Side-chain choices in a minibinder against a bacterial hydrolase domain protein

An arginine, long and positively charged, sits on a helical stretch of the target, a bacterial 3-keto-disaccharide hydrolase domain-containing protein. The site around it includes strands and loops that carry both hydrophobic and charged side chains.

Target sequence: MRSRRALTMIASVLMTASATPAWAQDIRLFNGKDLSGWEYFLVDEAAEMEDVWSVEDGILVVQGEPRGYLYTKADFESFRLVVEWRWPETPGNSGVLMRITGEPMMLPNSVEAQLQSGNAGDMYGFQGFKIGGDEERLSEIPRLHGWGLAKIEGNENEPGEWNRYDITVDGDRITLIVNGKKVNEATDCDVRPGRIGLQSEGGVIHFRTVTLTPLEGR

Starting minibinder, 69 residues: MFDVLEELAQKYPDNHKLMDFVFQFSKKDENGKDVLVVTQKDLNKLPEKVRKDLIEVLKKHGVPLKIVD

Predicted starting complex, target first:
Amino acid sequence: MRSRRALTMIASVLMTASATPAWAQDIRLFNGKDLSGWEYFLVDEAAEMEDVWSVEDGILVVQGEPRGYLYTKADFESFRLVVEWRWPETPGNSGVLMRITGEPMMLPNSVEAQLQSGNAGDMYGFQGFKIGGDEERLSEIPRLHGWGLAKIEGNENEPGEWNRYDITVDGDRITLIVNGKKVNEATDCDVRPGRIGLQSEGGVIHFRTVTLTPLEGR
Amino acid sequence: MFDVLEELAQKYPDNHKLMDFVFQFSKKDENGKDVLVVTQKDLNKLPEKVRKDLIEVLKKHGVPLKIVD
Repeated sequence: MRSRRALTMIASVLMTASATPAWAQDIRLFNGKDLSGWEYFLVDEAAEMEDVWSVEDGILVVQGEPRGYLYTKADFESFRLVVEWRWPETPGNSGVLMRITGEPMMLPNSVEAQLQSGNAGDMYGFQGFKIGGDEERLSEIPRLHGWGLAKIEGNENEPGEWNRYDITVDGDRITLIVNGKKVNEATDCDVRPGRIGLQSEGGVIHFRTVTLTPLEGR
Repeated sequence: MFDVLEELAQKYPDNHKLMDFVFQFSKKDENGKDVLVVTQKDLNKLPEKVRKDLIEVLKKHGVPLKIVD
């Protein structure tokens, strides 16, 4: 006993399911082509975005001078963030800034997932951005009115090789995974929307993936 | 240079323009040592008290101030 209603019901369910889930999950903050969706801050007001940030064959190239950061026009509160980076030449310093608020300045009110070669997995709160965690790894960093939460351990690939952060920002908790290994977790972090940033802070760094997935409740 | 930034942040906790100024003009010499390289015009953008304190803090921490044209 095959019914036309049964086939119609199956088709309707498939149509509804395909319309709802996949479309809004991932945001390619870096689109592999240009810097649309980004703004910038440089400590040298005479310098231009193109002096520091360029896109070459799907790779975001950051010169490392002048100091500053590229930041999203959009705000995000809770999310998963995937960042892939490498040091193609001399190892240097950069950072992934999250929940940036306030006027642009070097090291703005934000939380940083450190990118300095050898120190990926360290976390910092700047300009009073609260972070907490394991008391043995948490310390005040008075030179910029901030806190540091030292990584549990390192898991970077060798300089010149690609590395991957998987960052989860879920309310007041931030988890850092480097190359598939959990290396840090902060708690009691400040919770509010803010921008995502990529620093120029010394040495040429490459990025190939910067992809954000909002979490439910955002 | 971090010693300089730390002391200035203690003296001027809300003056992020001063911190940005130090970040902008901080350079490395041929031996990798920190030096602040500025024009007199750039220095004159700082209020007089801030400028004097910056010079004093640089001297205290052994960071040369090089004034260029």

All structures and binding outcomes here are computed by a model, and none is measured. Each variant is made from the best design so far, called the baseline, and compared with it. The first baseline is the starting minibinder, which the model cannot place on the target with confidence.

1. Up, down, or flat: how does changing the binder's P to Y at position 13 affect predicted binding? Result: Flat. This loop position trades a rigid proline for a large aromatic residue. Neither design has a dependable placement on the target, so contacts cannot explain the tie. P13 stays.

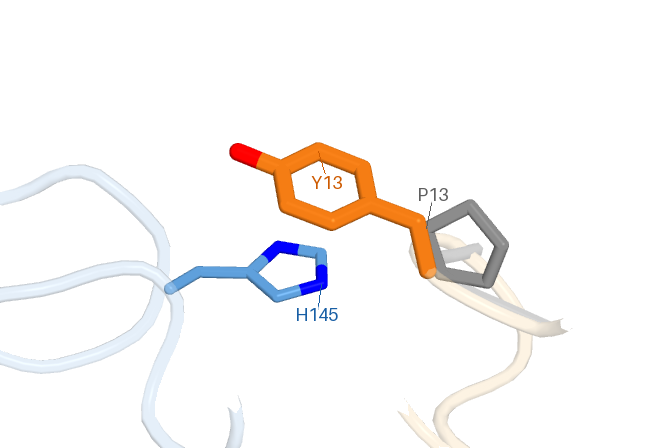
P to Y at position 13, with the old side chain in gray, the new one in orange and target H145 in blue. These views use one predicted model apiece and draw its polar contacts as dashes; some don't hold up in repeat predictions, and the text doesn't count them.

2. Is the variant with H to S at position 16 predicted to be a stronger binder than the baseline? Result: No, weaker. With both placements uncertain, there are no contacts to compare. Serine is small and a modest helix former, so it may support the binder's second helix less well. H16 is kept.

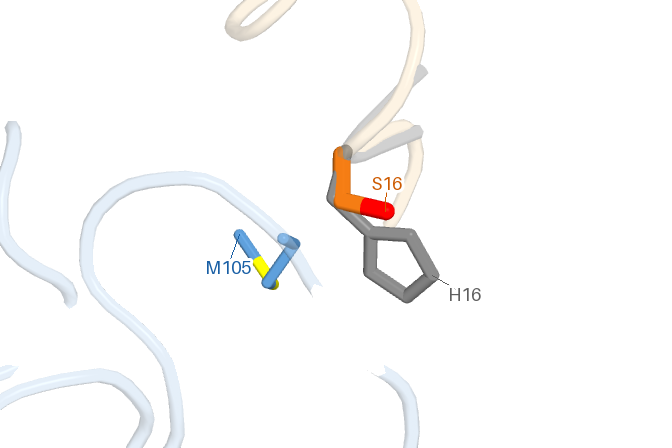
H to S at position 16, shown with target M105.

3. What is the likely effect of F to I at position 23? Result: A predicted loss in binding. An aromatic ring in the second helix gives way to a smaller, branched side chain. The model settles on a bound arrangement for neither design, leaving the cause open, and the baseline is unchanged.

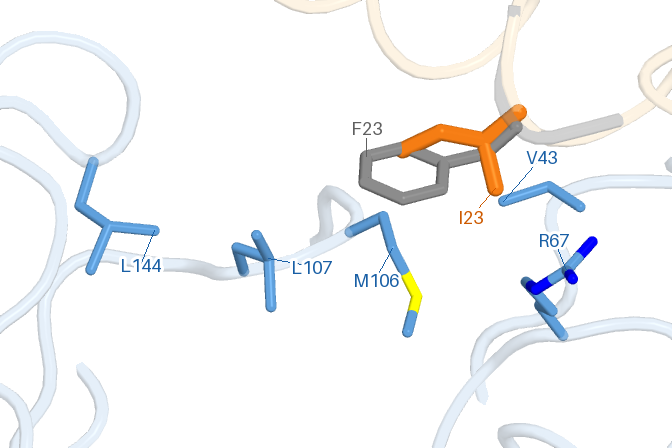
F to I at position 23, shown with target V43, R67, M106, L107 and L144.

4. If the variant with S to M at position 26 were built, would it be expected to beat the baseline? Result: Most likely, yes. The binder now takes a well-defined position, in which the backbone of M26, in its first strand, hydrogen bonds to target R67. Serine has the same backbone groups, so methionine's contribution may be indirect, perhaps through steadying the strand. This variant becomes the baseline.

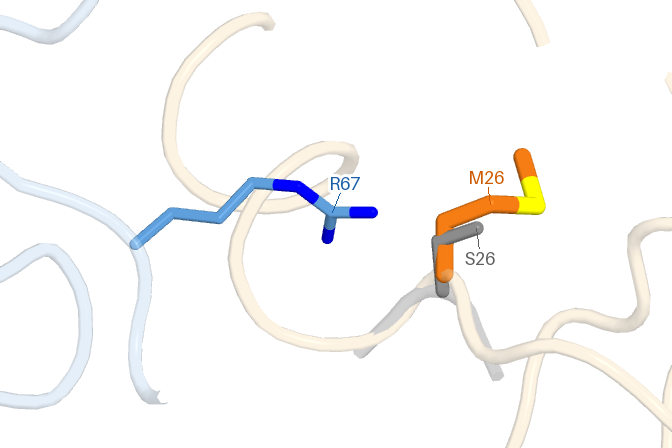
S to M at position 26, shown with target R67.

5. Does predicted binding go up, go down, or stay flat with L to E at position 5? Result: Down, by a lot. L5, in the first helix, only grazes target R143, yet with glutamate the binder can no longer be placed reliably. So light a contact hardly explains the loss; leucine may instead help hold the binder's own fold together. L5 stays.

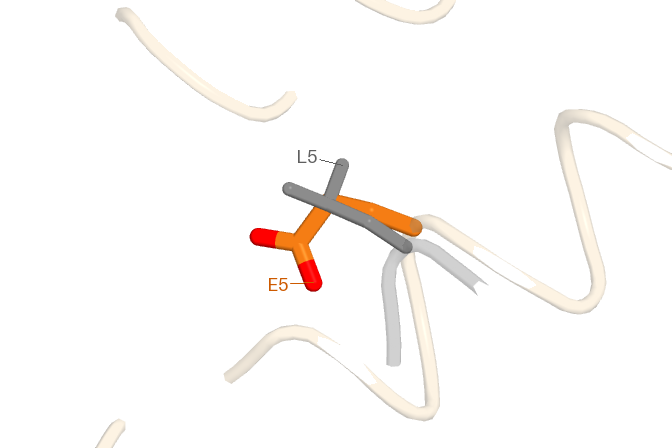
L to E at position 5, with no target residue near enough to be drawn.

6. Does F to S at position 23 give a stronger predicted binder than the baseline? Result: No, a far weaker one. In the baseline, F23 rests against target R67, M106 and L107, and its backbone hydrogen bonds to R67. With serine, the bound arrangement becomes uncertain. A small polar side chain presumably cannot cover this largely hydrophobic patch, and F23 is retained.

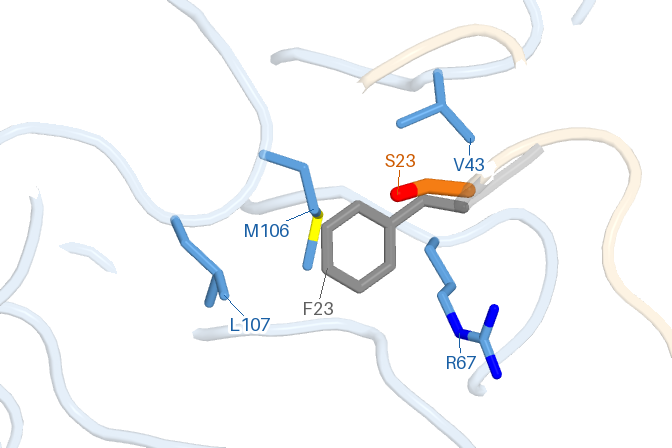
F to S at position 23, shown with target V43, R67, M106 and L107.

7. What is F to D at position 2 likely to do? Result: Bring a large gain in predicted binding. F2, in the first helix, lies against target R143. Aspartate keeps that contact and adds a salt bridge, while binder E6 gains contact with target P142 and a hydrogen bond to the R143 backbone. Pairing opposite charges appears to seat this part of the helix better. D2 joins M26 in the baseline.

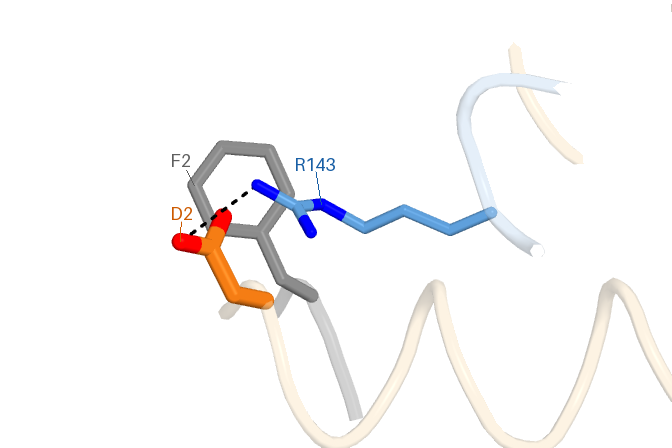
F to D at position 2, shown with target R143.

8. Assuming the variant with D to L at position 20 were built, would it outdo the baseline? Result: Probably not; it is predicted to fall far short. D20, in the second helix, touches target V43 and hydrogen bonds to the backbone of target M106. Leucine's side chain cannot form that bond, and the variant has no reliable placement. The aspartate seems to be a polar anchor among hydrophobic neighbors, and it stays.

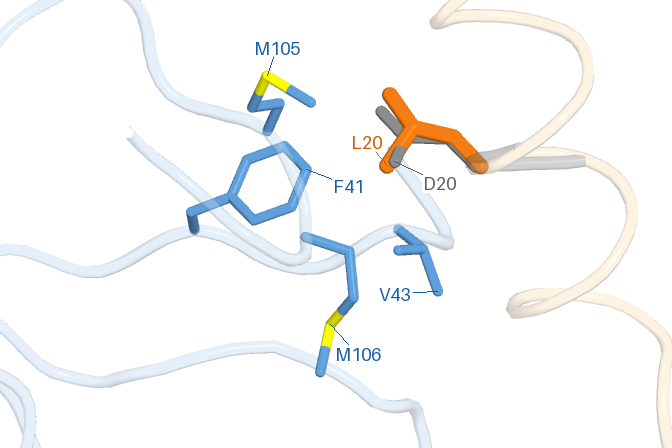
D to L at position 20, with the variant laid onto the earlier design's pose beside target F41, V43, M105 and M106.

9. Up, down, or flat: where does A to L at position 9 send predicted binding? Result: Down. A9, in the first helix, sits against target R143. Leucine reaches target H145 as well, but binder E6 loses its hydrogen bond to the R143 backbone. The added bulk may nudge the helix away, costing more than the new contact returns. A9 is kept.

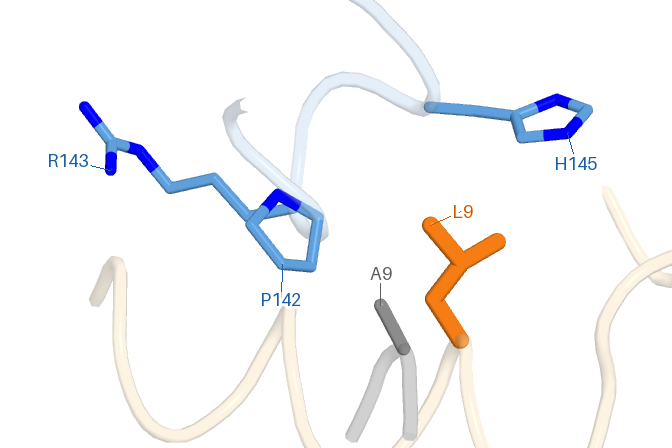
A to L at position 9, shown with target P142, R143 and H145.

10. Is the variant with E to M at position 6 expected to bind more strongly than the baseline? Result: No, much more weakly. E6, in the first helix, contacts target P142 and R143 and hydrogen bonds to the R143 backbone. Methionine keeps only the contact with R143. It offers similar length without a carboxylate, which suggests that the acidic group matters here. The change is dropped.

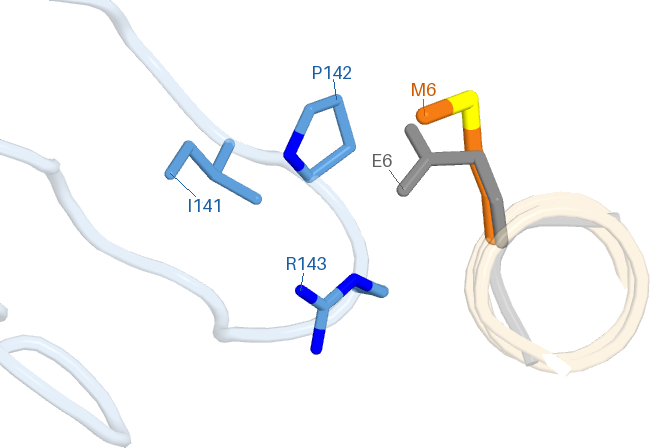
E to M at position 6, shown with target I141, P142 and R143.

11. What effect is expected from K to Y at position 27? Result: Likely a loss in binding. K27, in the first strand, forms a salt bridge with target E65, whereas tyrosine merely brushes that residue. A neutral ring is probably a poor substitute for a positive charge opposite this glutamate. K27 remains.

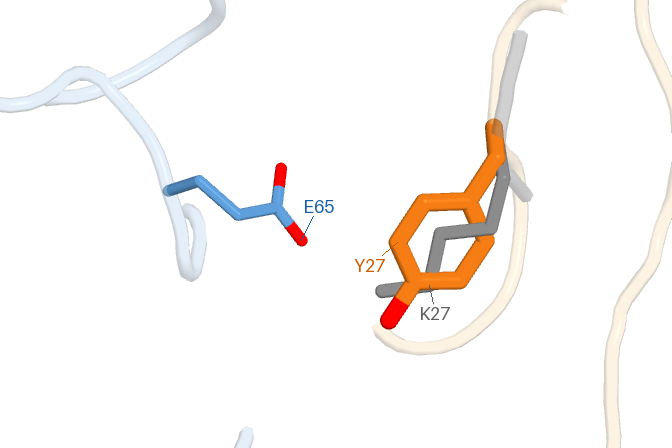
K to Y at position 27, shown with target E65.

12. Would the variant with E to D at position 6, once built, beat the baseline? Result: Most likely, yes, and by a wide predicted margin. Aspartate preserves glutamate's contacts with target P142 and R143, including the hydrogen bond to the R143 backbone, and adds a salt bridge to R143. Binder Q10 now meets P142, and binder M19 meets R143. Being one carbon shorter, the acid may position its charge better and let the helices draw closer. D6 is carried forward with D2 and M26.

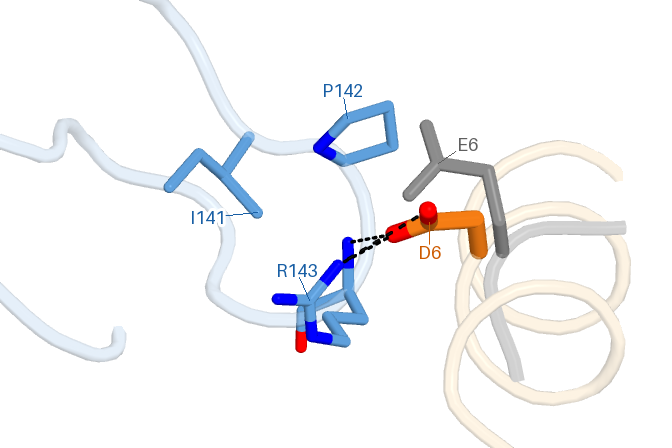
E to D at position 6, shown with target I141, P142 and R143.

13. Is predicted binding up, down, or flat after M to I at position 19? Result: Flat. M19, in the second helix, leans on target R143; isoleucine gives that up and only skims target L107. The tie suggests that the methionine contact contributes little and that either hydrophobic residue is tolerated. The baseline keeps M19.

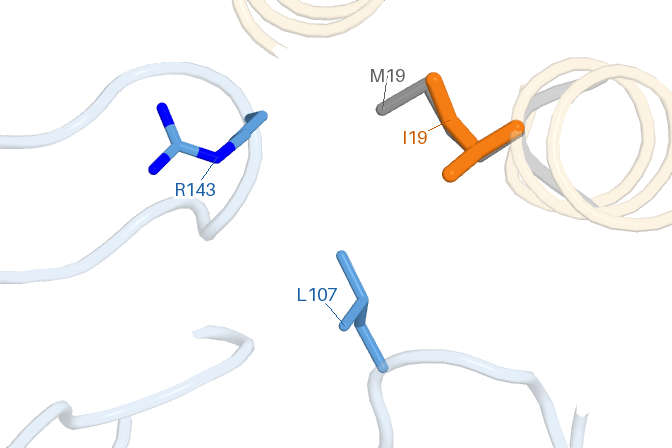
M to I at position 19, shown with target L107 and R143.

14. Does Q to I at position 24 make a stronger binder than the baseline in the model? Result: No, a far weaker one. Q24, in the second helix, lies against target V43 and D44, while isoleucine reaches only V43. Binder D20 also loses its contact with target M105 and its hydrogen bond to the M106 backbone, and binder M19 parts from target R143. Branching close to the backbone may shift the whole helix. Q24 stays.

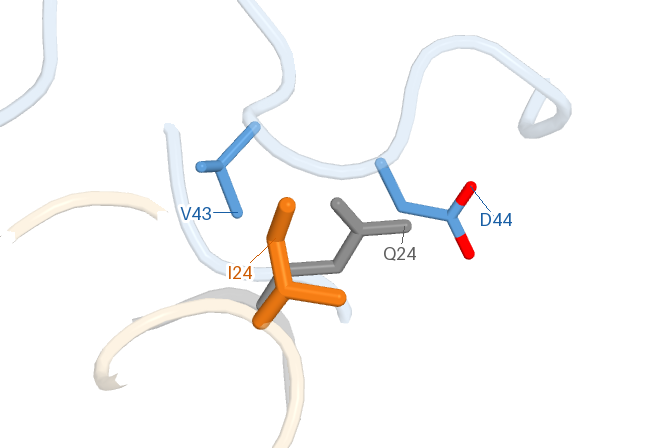
Q to I at position 24, shown with target V43 and D44.

15. What is the likely effect of D to P at position 2? Result: A loss in predicted binding. Proline still touches target R143, but the salt bridge is gone. Phenylalanine and proline both contact this arginine and both trail aspartate, which points to charge as the useful feature. D2 is retained.

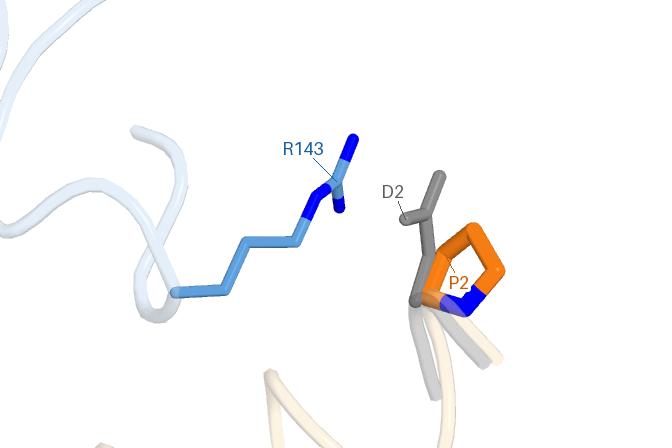
D to P at position 2, shown with target R143.

16. If F to I at position 23 were built into the current baseline, would it bind the target better? Result: Probably not; it is predicted to fall far short. Isoleucine keeps the backbone hydrogen bond to target R67 and the contacts with R67 and M106, but loses target L107. The broad phenylalanine ring seems to span the patch as neither isoleucine nor serine can. F23 stays.

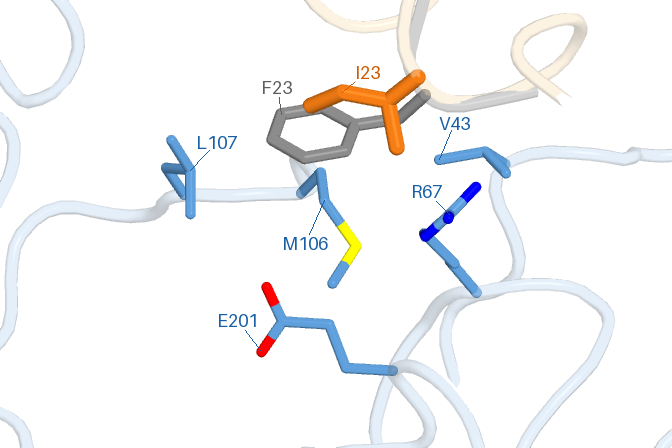
F to I at position 23, shown with target V43, R67, M106, L107 and E201.

The best design overall is variant 12, which combines F to D at position 2, E to D at position 6 and S to M at position 26. Its predicted binding is far better than that of the starting design, and its interface is modelled with confidence.

Final sequence: MDDVLDELAQKYPDNHKLMDFVFQFMKKDENGKDVLVVTQKDLNKLPEKVRKDLIEVLKKHGVPLKIVD

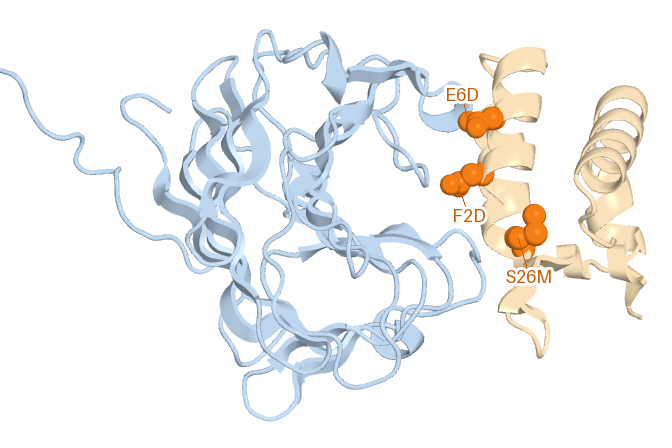
The whole final complex, with the target in pale blue, the binder in pale orange and the side chains that differ from the start as orange spheres.

The predictions favor a binder whose first helix meets target R143 with short acidic side chains. Aspartates at positions 2 and 6 both form salt bridges with it, and D6 also hydrogen bonds to its backbone. Nearby, alanine is preferred to leucine at position 9, and leucine to glutamate at position 5, so an acid does not help everywhere around the arginine.

In the second helix, they favor an aromatic F23 across target R67, M106 and L107, an acidic D20 bonded to the M106 backbone, and a polar Q24 against target V43 and D44. Histidine, which touches target M105 in the final model, is preferred to serine at position 16. In the binder's strand, they favor M26, whose backbone bonds to target R67, and a positive K27 opposite target E65.

Position 19 accepts isoleucine, and position 13 accepts tyrosine, though that is tested only while the binder's placement is uncertain. The changes the predictions disfavor are hydrophobic or aromatic replacements for the polar contacts at positions 2, 6, 20, 24 and 27, extra bulk at position 9, and loss of the ring at position 23.